# Antibody Fv designs against a phage-related protein from Nitrobacteraceae

Target sequence (residues cited without a prefix): MWTYRCYDDGGSLNLWQRWYDATTTAQGSHSSVFDNLEGRDVWKKPYSDILDKKNKIIEIRLTDAAKIEWRVLGFYGTARREFIVVAICNHKQKVYDPADVKKTAVKRKKEIEANPKKALACVRPT

Starting Fv (heavy chain H: and light chain L:, each numbered sequentially): VH: EVQLVESGGGLIQPGGSLRLSCAASGFTLSSYEMSWVRQAPGKGLEWVSVITGFGFTRYADSVKGRFTISRDNSKNTLYLQMSSLRAEDTAVYYCARLSSSFSDYWGQGTMVTVSS VL: DIQMTQSPFTLSASVGDRVTITCRASQSINKVLNWYQQKPGKAPKLLIYAASNLQSGVPSRFSGSESGTDFTLTISSLQPEDFATYYCQQSKYYPMTFGQGTKVEIK

A model of the two together, with the target as the first chain:
Amino acid sequence: MWTYRCYDDGGSLNLWQRWYDATTTAQGSHSSVFDNLEGRDVWKKPYSDILDKKNKIIEIRLTDAAKIEWRVLGFYGTARREFIVVAICNHKQKVYDPADVKKTAVKRKKEIEANPKKALACVRPT
Amino acid sequence: EVQLVESGGGLIQPGGSLRLSCAASGFTLSSYEMSWVRQAPGKGLEWVSVITGFGFTRYADSVKGRFTISRDNSKNTLYLQMSSLRAEDTAVYYCARLSSSFSDYWGQGTMVTVSS
Amino acid sequence: DIQMTQSPFTLSASVGDRVTITCRASQSINKVLNWYQQKPGKAPKLLIYAASNLQSGVPSRFSGSESGTDFTLTISSLQPEDFATYYCQQSKYYPMTFGQGTKVEIK
Repeated sequence: MWTYRCYDDGGSLNLWQRWYDATTTAQGSHSSVFDNLEGRDVWKKPYSDILDKKNKIIEIRLTDAAKIEWRVLGFYGTARREFIVVAICNHKQKVYDPADVKKTAVKRKKEIEANPKKALACVRPT
Repeated sequence: EVQLVESGGGLIQPGGSLRLSCAASGFTLSSYEMSWVRQAPGKGLEWVSVITGFGFTRYADSVKGRFTISRDNSKNTLYLQMSSLRAEDTAVYYCARLSSSFSDYWGQGTMVTVSS
Repeated sequence: DIQMTQSPFTLSASVGDRVTITCRASQSINKVLNWYQQKPGKAPKLLIYAASNLQSGVPSRFSGSESGTDFTLTISSLQPEDFATYYCQQSKYYPMTFGQGTKVEIK
């Protein structure tokens, strides 16, 4: 069973849940994508891919009902079948929004590696 | 029928290099996490390395920087490249398939002896 | 790293005995513990996964249980083919550490 941690950015709700609640057009595709990924031992295309090979950042891909392409960014944890969510962004015509989101994801990964308490247990939004 | 067959073991001097192979049949190797586990003569089992999704790898501290796990999906074969070998690396080396949270299939092992 | 403390190291028993082997994890592993049987010169064989689930083809005399970080493998009535070495392994975290092993010998 896949488990998750989320980068702690200080909010009362984790960043993944906040995005999910604010982005109702993505909720159906998010459910479908994560149901598929959670049924697998190993994550692969088309729903996931490497974002940054050097820093081992993974993107989870979904397209919402409004045709916005979303990316859930994270990395595999030290626990088996653990994915640690560090940022969520959209992607249009090979451009990420926010533009610096790759740097943010890498920075947050390094913060978590230095202090594991910077990532808190979270559950997949529903 | 799932099978895993290791090969490439032998006698090597300290500081030497050796590549172990694990030929997989009956399943697609890239659909599973694959691991190496070793057992020194008369000793217990020791986890060595794993290759996971996207080809990401993890190593035991005792081998980190000296061993490299890899796979060739076209040959359905897992590898362990060992370098800077030490006497304490002397062991039977097993490859194993991980299914969910457990190693459900093991090879028969290949012996590596590191001795002057 | 998670240390797996297995006991006893050696156990002498007779055919028909109830045998209990224990394994303690140094921190929570959320039931992600496996038991393997190994006979001399052979690869390990999975018996129990996720603390209590019997692998296909394993006799029902083998069972596993847990309480917190303490895990138990039980053989309800030891058979001649059960004389072997048994290992626990946590597979929740990397590195996926093993216990030291328990050799079950004929009395």

All structures and outcomes here are computational predictions, and none has been tested by experiment.

## The heavy-chain loops and CDR-L3

The first design changes H:Gly53 to Glu and L:Ser91 to Gln. The glycine, in CDR-H2, lies lightly against the target's Val42, Trp43 and Tyr76, while the backbone of the serine, in CDR-L3, hydrogen-bonds to Arg80. The predicted outcome for binding is a steep decline, and the starting Fv remains the working design. The variant has no reliable placement on the target. Both new side chains are larger and may crowd the interface, but their effects cannot be separated.

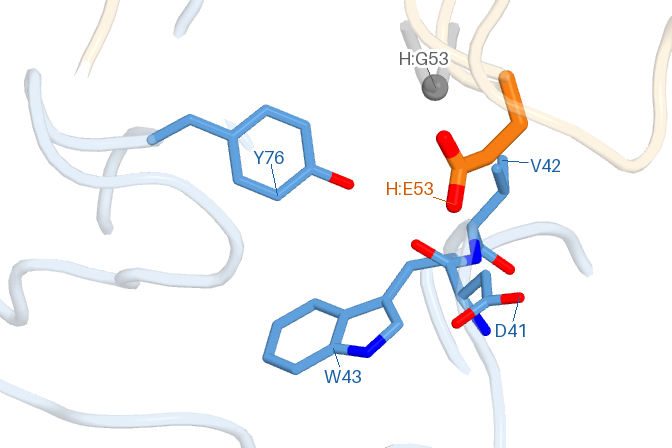
H:Gly53 to Glu, overlaid on the earlier pose near Asp41, Val42, Trp43 and Tyr76, with the old side chain gray, the new one orange and target residues blue, as in all close-ups. Each close-up shows one of several predicted models, with close polar atoms joined by dashes; the text follows the consensus of the predictions, so the two can differ.

Next come H:Ser31 to Asp, H:Phe102 to Ile and L:Tyr94 to Thr. The CDR-H1 serine hydrogen-bonds to Lys44, and the CDR-H3 phenylalanine grazes Arg80. The CDR-L3 tyrosine rests against Arg80 and shares a backbone hydrogen bond with Thr78. Together, these substitutions greatly decrease predicted affinity and are dropped. No convincing complex emerges. Losing the tyrosine ring beside Arg80 is a plausible cause, though it is not tested alone.

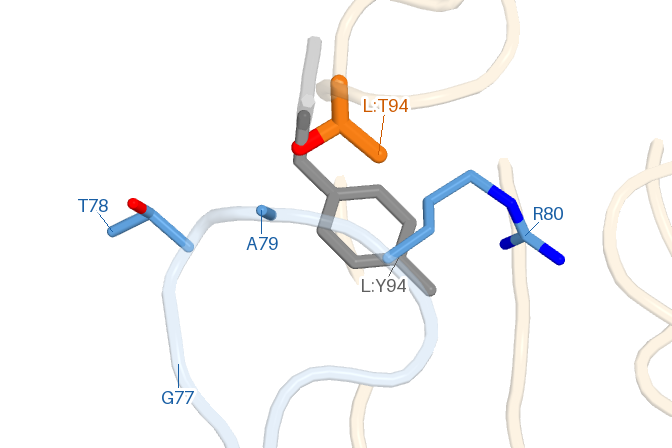
L:Tyr94 to Thr, with the target's Gly77, Thr78, Ala79 and Arg80.

H:Ser31 to Tyr is then paired with H:Gly53 to Glu, altering the hydrogen bond to Lys44 and the light contact with Val42, Trp43 and Tyr76. The thing to know about this pair is that it severely weakens the modelled interaction, so neither is kept. The binding position is again uncertain. Glu at H:53 is shared with the first design, which casts suspicion on it without clearing the tyrosine.

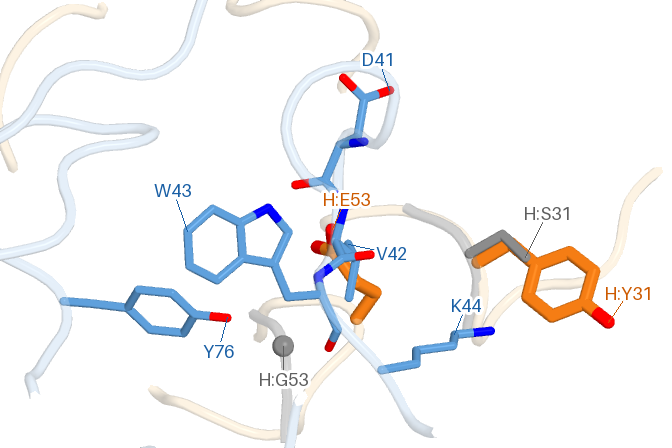
H:Ser31 to Tyr and H:Gly53 to Glu, overlaid on the earlier pose beside Asp41 through Lys44 and Tyr76.

Another design combines H:Thr52 to Pro with L:Tyr93 to Phe. The CDR-H2 threonine has no consistent target contact, and the CDR-L3 tyrosine lies against Ala79. In the computational screen, the pair is predicted to weaken binding greatly and is set aside. There is no dependable pose to inspect. Proline restricts the backbone and could distort CDR-H2, although the lost tyrosine hydroxyl may also matter.

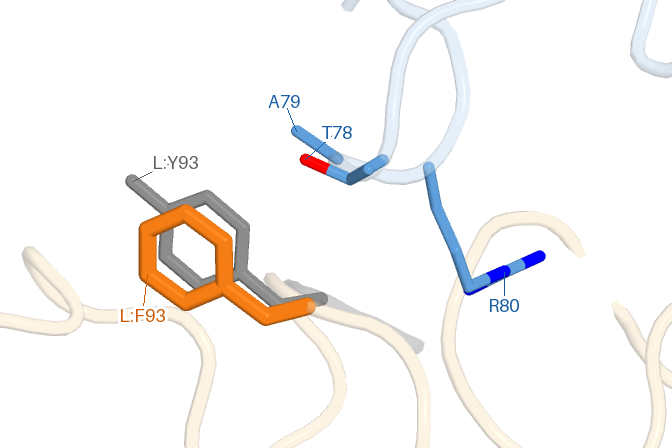
L:Tyr93 to Phe, overlaid on the earlier pose next to Thr78, Ala79 and Arg80.

## Contacts at Ala79 and Arg80

A single change is made in CDR-L3, L:Lys92 to Tyr. The lysine touches Ala79, and its backbone hydrogen-bonds to that of Arg80. The expected outcome is a decline in binding, and the lysine stays. The variant's placement is unresolved. Tyrosine can make the same backbone bond in principle, so its bulk or the lost charge may be responsible.

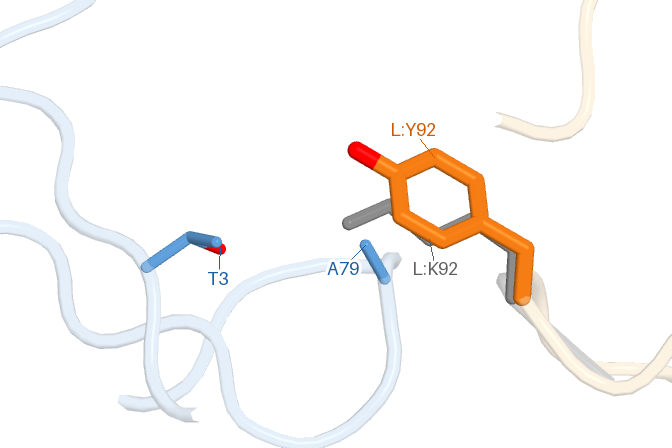
L:Lys92 to Tyr, with the target's Thr3 and Ala79.

H:Glu33 to Gln alters a CDR-H1 residue that forms a salt bridge with Arg80. This change sharply decreases the binder's predicted affinity and is not retained. The model cannot settle on a bound arrangement. Glutamine is nearly the same size as glutamate but neutral, which suggests that the negative charge facing Arg80 is what counts.

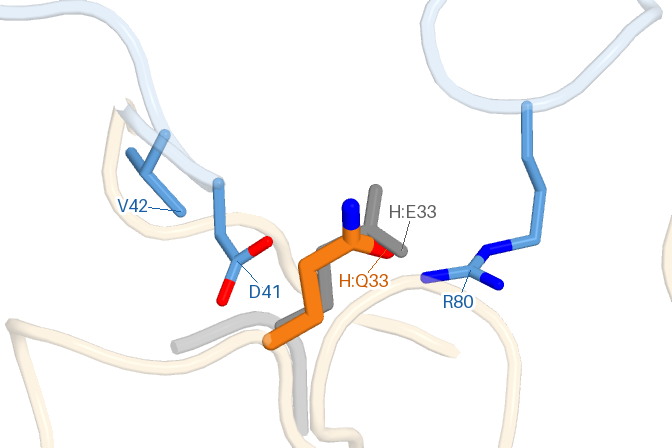
H:Glu33 to Gln, overlaid on the earlier pose near Asp41, Val42 and Arg80.

## CDR-H2 and CDR-H3

The next design makes two substitutions, H:Phe56 to Tyr and H:Ser99 to Tyr. The CDR-H2 phenylalanine sits on Ile50, Lys56, Ile58 and Tyr76 in the target's strands, while the CDR-H3 serine just reaches Asp41. The modelled interaction is much weaker, and both are discarded. No trustworthy pose results. A large ring at H:99 may not fit, but the added hydroxyl at H:56 could contribute too.

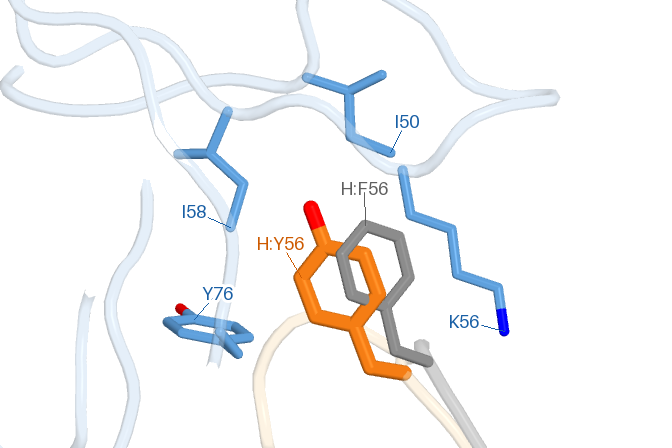
H:Phe56 to Tyr, overlaid on the earlier pose among Ile50, Lys56, Ile58 and Tyr76.

H:Gly53 to Lys, on its own, revisits the position bordering Val42, Trp43 and Tyr76. The screen predicts far weaker binding, so glycine stays. This variant also lacks a credible docking position. Designs with either charge here fare badly, suggesting too little room for a long side chain, or a loop shape that depends on glycine.

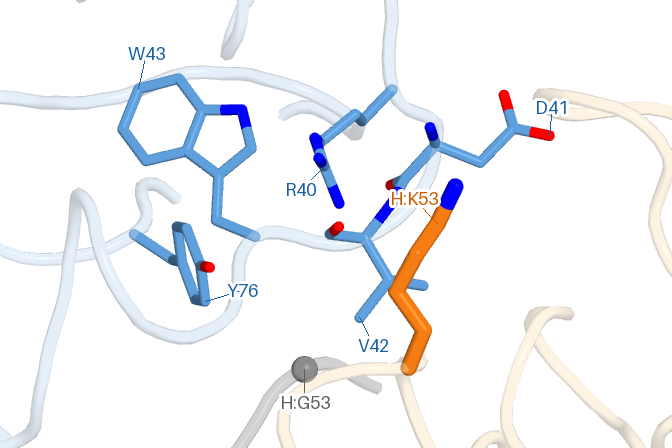
H:Gly53 to Lys, overlaid on the earlier pose beside Arg40 through Trp43 and Tyr76.

In CDR-H3, H:Ser101 to Asp replaces a residue in only marginal contact with Arg80. The predicted outcome is a large improvement, and this becomes the working design. The aspartate forms salt bridges with both Arg80 and Arg81. The gain probably comes from placing a short acidic side chain where two neighboring positive charges can reach it.

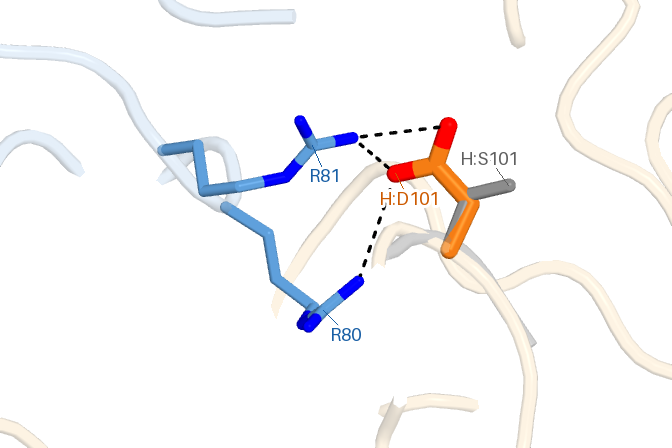
H:Ser101 to Asp, with the target's Arg80 and Arg81.

H:Phe54 to His changes the CDR-H2 ring nestled among Trp43, Lys44, Ser48, Asp49, Ile58 and Tyr76. The substitution greatly decreases computed affinity, and phenylalanine is kept. No reliable complex is obtained. Histidine is aromatic but smaller and more polar, so it likely makes a poor partner for the tryptophan, isoleucine and tyrosine lining this site.

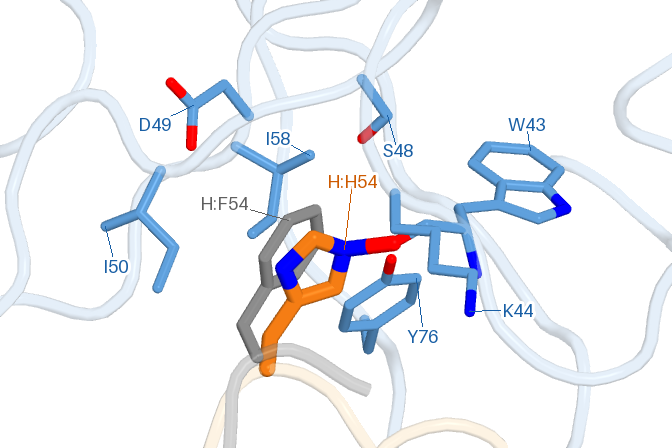
H:Phe54 to His, surrounded by Trp43, Lys44, Ser48, Asp49, Ile50, Ile58 and Tyr76.

## The loop from Asp41 to Lys44

H:Ser30 to Phe, H:Tyr32 to Ser and H:Ser99 to Val are made together. All three original residues skim this target loop: H:Ser30 at Val42 and Lys44, H:Tyr32 at Asp41 and Val42, and H:Ser99 at Asp41. The combination badly weakens the predicted interaction and is dropped. Its pose is uncertain, and those faint contacts do not explain so large a loss. The reshuffled side-chain sizes may disturb the antibody's own loops.

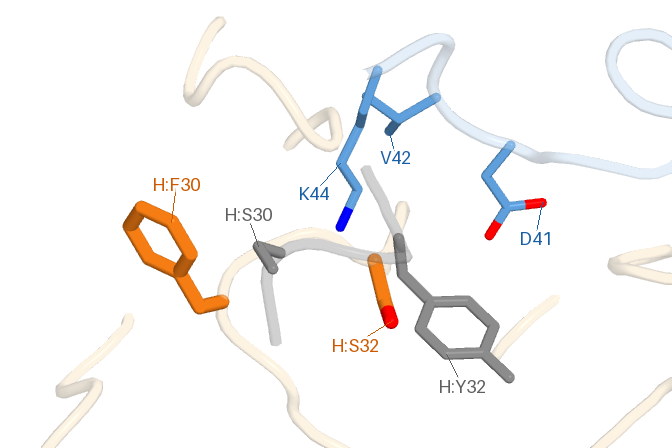
H:Ser30 to Phe and H:Tyr32 to Ser, near Asp41, Val42 and Lys44.

H:Leu98 to Tyr enlarges a CDR-H3 residue that, in the working design, only brushes Asp41 and Arg80. Binding is predicted to be essentially unchanged, and leucine remains. The tyrosine brushes the same two residues, so the ring appears to be accommodated without adding anything useful.

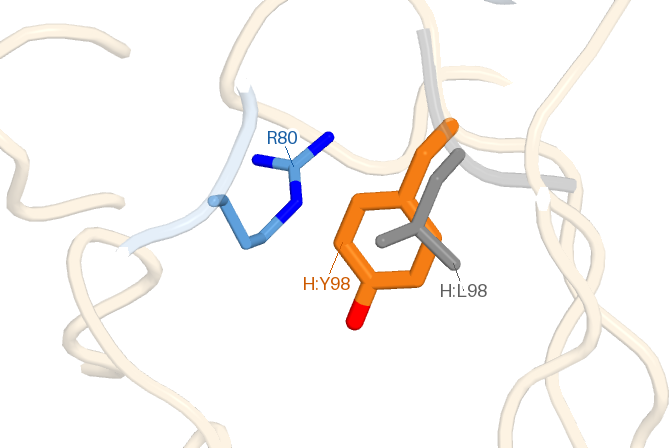
H:Leu98 to Tyr, beside the target's Arg80.

Two CDR-H1 substitutions follow, H:Ser30 to Asp and H:Ser31 to Asp. The first serine lies at the fringe of Val42 and Lys44, and the second hydrogen-bonds to Lys44. The expected outcome is an improvement, and both join H:Asp101 in the working design. Each aspartate forms a salt bridge with Lys44, so charge pairing is the likely benefit, though their shares are unknown. Asp at H:31 also appeared in the second design, a reminder that a poor combination does not rule out each of its parts.

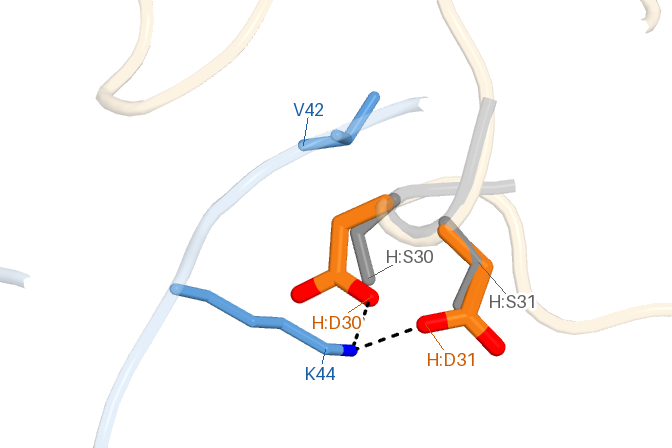
H:Ser30 to Asp and H:Ser31 to Asp, with Val42 and Lys44.

## The strand surface and the arginine pair

H:Phe56 to Tyr returns, now with L:Ser91 to Gly and L:Tyr93 to Val. Beforehand, the phenylalanine covers Ile50, Lys56, Ile58 and Tyr76, the serine grazes Arg80, and the tyrosine rests on Ala79. These changes decrease predicted affinity and are not carried forward.

H:Tyr56 hydrogen-bonds to the backbones of Lys56 and Tyr76 and contacts Phe75, but leaves Ile50. Nearby, H:Thr52 meets Tyr76 while H:Phe54 loses Lys44. L:Gly91 makes a backbone hydrogen bond to Arg80, and L:Val93 still touches Ala79. The new hydrogen bonds may not repay the altered packing, although no single substitution can be blamed.

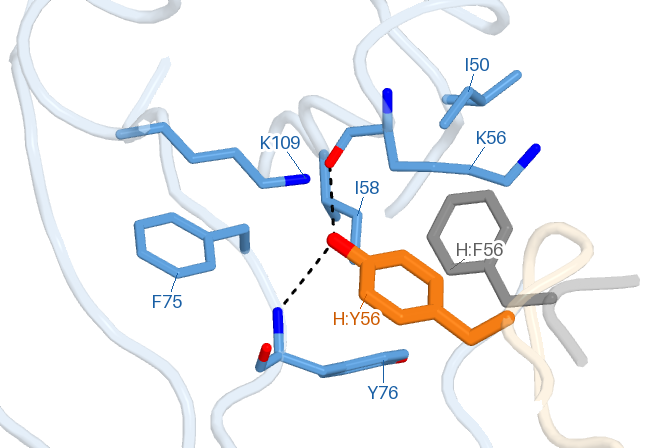
H:Phe56 to Tyr, with Ile50, Lys56, Ile58, Phe75, Tyr76 and Lys109.

The next design combines H:Thr52 to Ile, H:Ser100 to Gly and H:Phe102 to Ala. The threonine has no lasting target contact, and the phenylalanine only skims Arg80. The CDR-H3 serine hydrogen-bonds to Asp41 and Arg80 through its backbone and to Arg81 through its side chain. The trio strengthens the modelled interaction, and all three enter the working design.

H:Ile52 lightly touches Tyr76, H:Gly100 keeps both backbone bonds but not the bond to Arg81, and H:Ala102 has no steady contact. Arg80 now lies against H:Glu33, while losing its salt bridge to H:Asp101 and its packing with L:Met96. These contacts do not readily explain the gain. Smaller CDR-H3 side chains may let the loop settle better, but the isoleucine could also contribute.

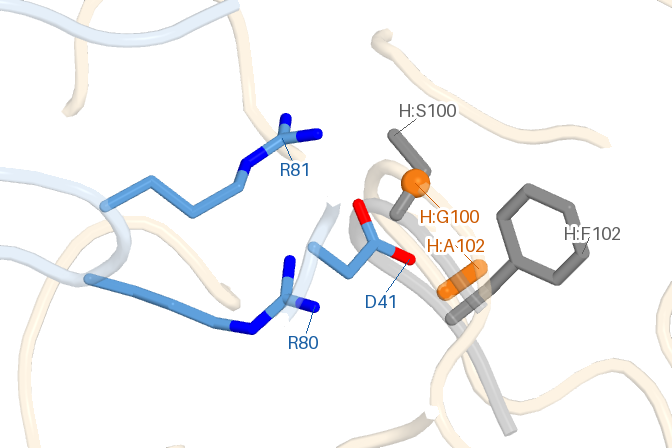
H:Ser100 to Gly and H:Phe102 to Ala, near Asp41, Arg80 and Arg81.

H:Asp30 to Asn, H:Gly100 to Leu and L:Tyr93 to Ile alter, respectively, a salt bridge to Lys44, the residue whose backbone binds Asp41 and Arg80, and a contact with Ala79. The screen predicts about the same binding, so the working design stands.

H:Asn30 loses the salt bridge and L:Ile93 hardly reaches Ala79, while H:Leu100 keeps the backbone bonds and leans on Asp41 and Arg81. H:Tyr32 gains contact with Asp41. Arg80 regains bonds to H:Asp101 and the L:Ser91 backbone but loses packing with H:Glu33 and H:Leu98. Gains and losses plausibly cancel.

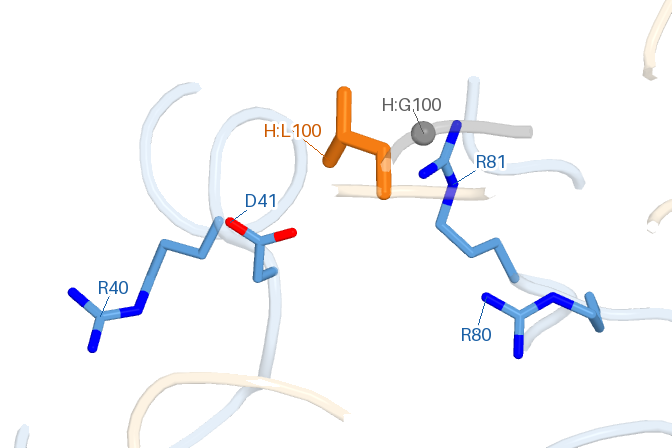
H:Gly100 to Leu, with Arg40, Asp41, Arg80 and Arg81.

H:Phe54 to Lys is combined with H:Gly100 to Ser. The phenylalanine occupies the site lined by Trp43, Ile58 and Tyr76, and the glycine makes its backbone bonds to Asp41 and Arg80. The predicted outcome is a large decline, and neither is adopted.

H:Lys54 gives up all the ring's contacts and lies against Ile50 instead, while the H:Gly55 backbone hydrogen-bonds to Lys56. H:Ser100 retains its backbone bonds and adds bonds to Arg81, but H:Asp101 loses its salt bridge there. Since earlier working designs carry serine at H:100, and histidine at H:54 also fares badly, losing the phenylalanine is the likelier cause.

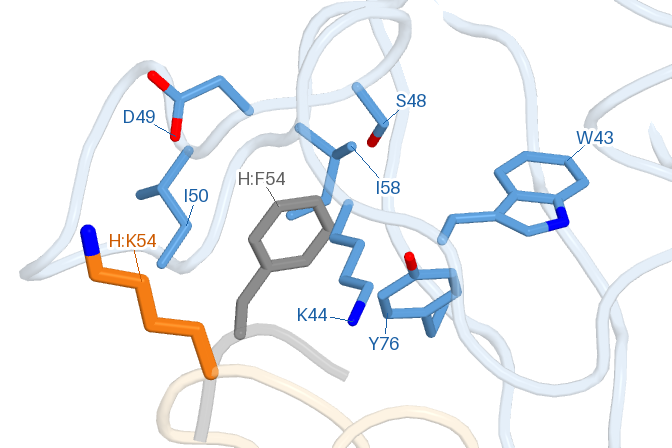
H:Phe54 to Lys, with Trp43, Lys44, Ser48, Asp49, Ile50, Ile58 and Tyr76.

## The whole interface

The best design overall carries H:Asp30, H:Asp31, H:Ile52, H:Gly100, H:Asp101 and H:Ala102, with the light chain unchanged. It is predicted to bind far better than the starting Fv, with a confidently modelled interface.

Final Fv: VH: EVQLVESGGGLIQPGGSLRLSCAASGFTLDDYEMSWVRQAPGKGLEWVSVIIGFGFTRYADSVKGRFTISRDNSKNTLYLQMSSLRAEDTAVYYCARLSGDASDYWGQGTMVTVSS VL: DIQMTQSPFTLSASVGDRVTITCRASQSINKVLNWYQQKPGKAPKLLIYAASNLQSGVPSRFSGSESGTDFTLTISSLQPEDFATYYCQQSKYYPMTFGQGTKVEIK

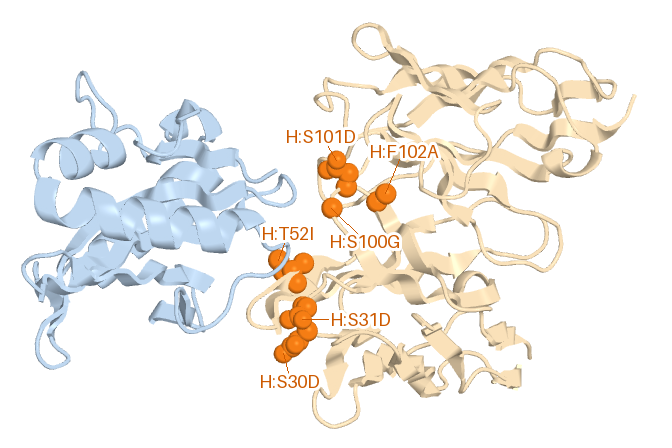
The final complex, with the target pale blue, the binder pale orange and the side chains that differ from the start as orange spheres.

The predictions favor acidic side chains facing the target's basic loop residues: H:Glu33 at Arg80, H:Asp101 at Arg81, and H:Asp30 and H:Asp31 at Lys44. The evidence is clearest for H:33 and H:101, each changed alone, while the charge at H:30 can be given up in at least one combination.

On the hydrophobic surface around Trp43, Ile50, Ile58 and Tyr76, they favor phenylalanine at H:54 and, less conclusively, at H:56, with glycine at H:53. Hydrogen bonds involving the backbone complete the modelled interface: H:Arg58 to Gly77, H:100 to Asp41 and Arg80, L:Lys92 to Arg80, and L:Tyr94 to Thr78. L:Tyr93 rests on Ala79, and both L:Tyr94 and H:Leu98 flank Arg80. Positions H:98 and H:100 appear to tolerate different side chains.

The predictions argue against neutralizing H:Glu33, putting polar or charged residues at H:54, adding long side chains at H:53, or placing tyrosine at L:92. Extra hydrogen bonds alone are no guarantee of better predicted binding, especially when they come with a loss of hydrophobic packing.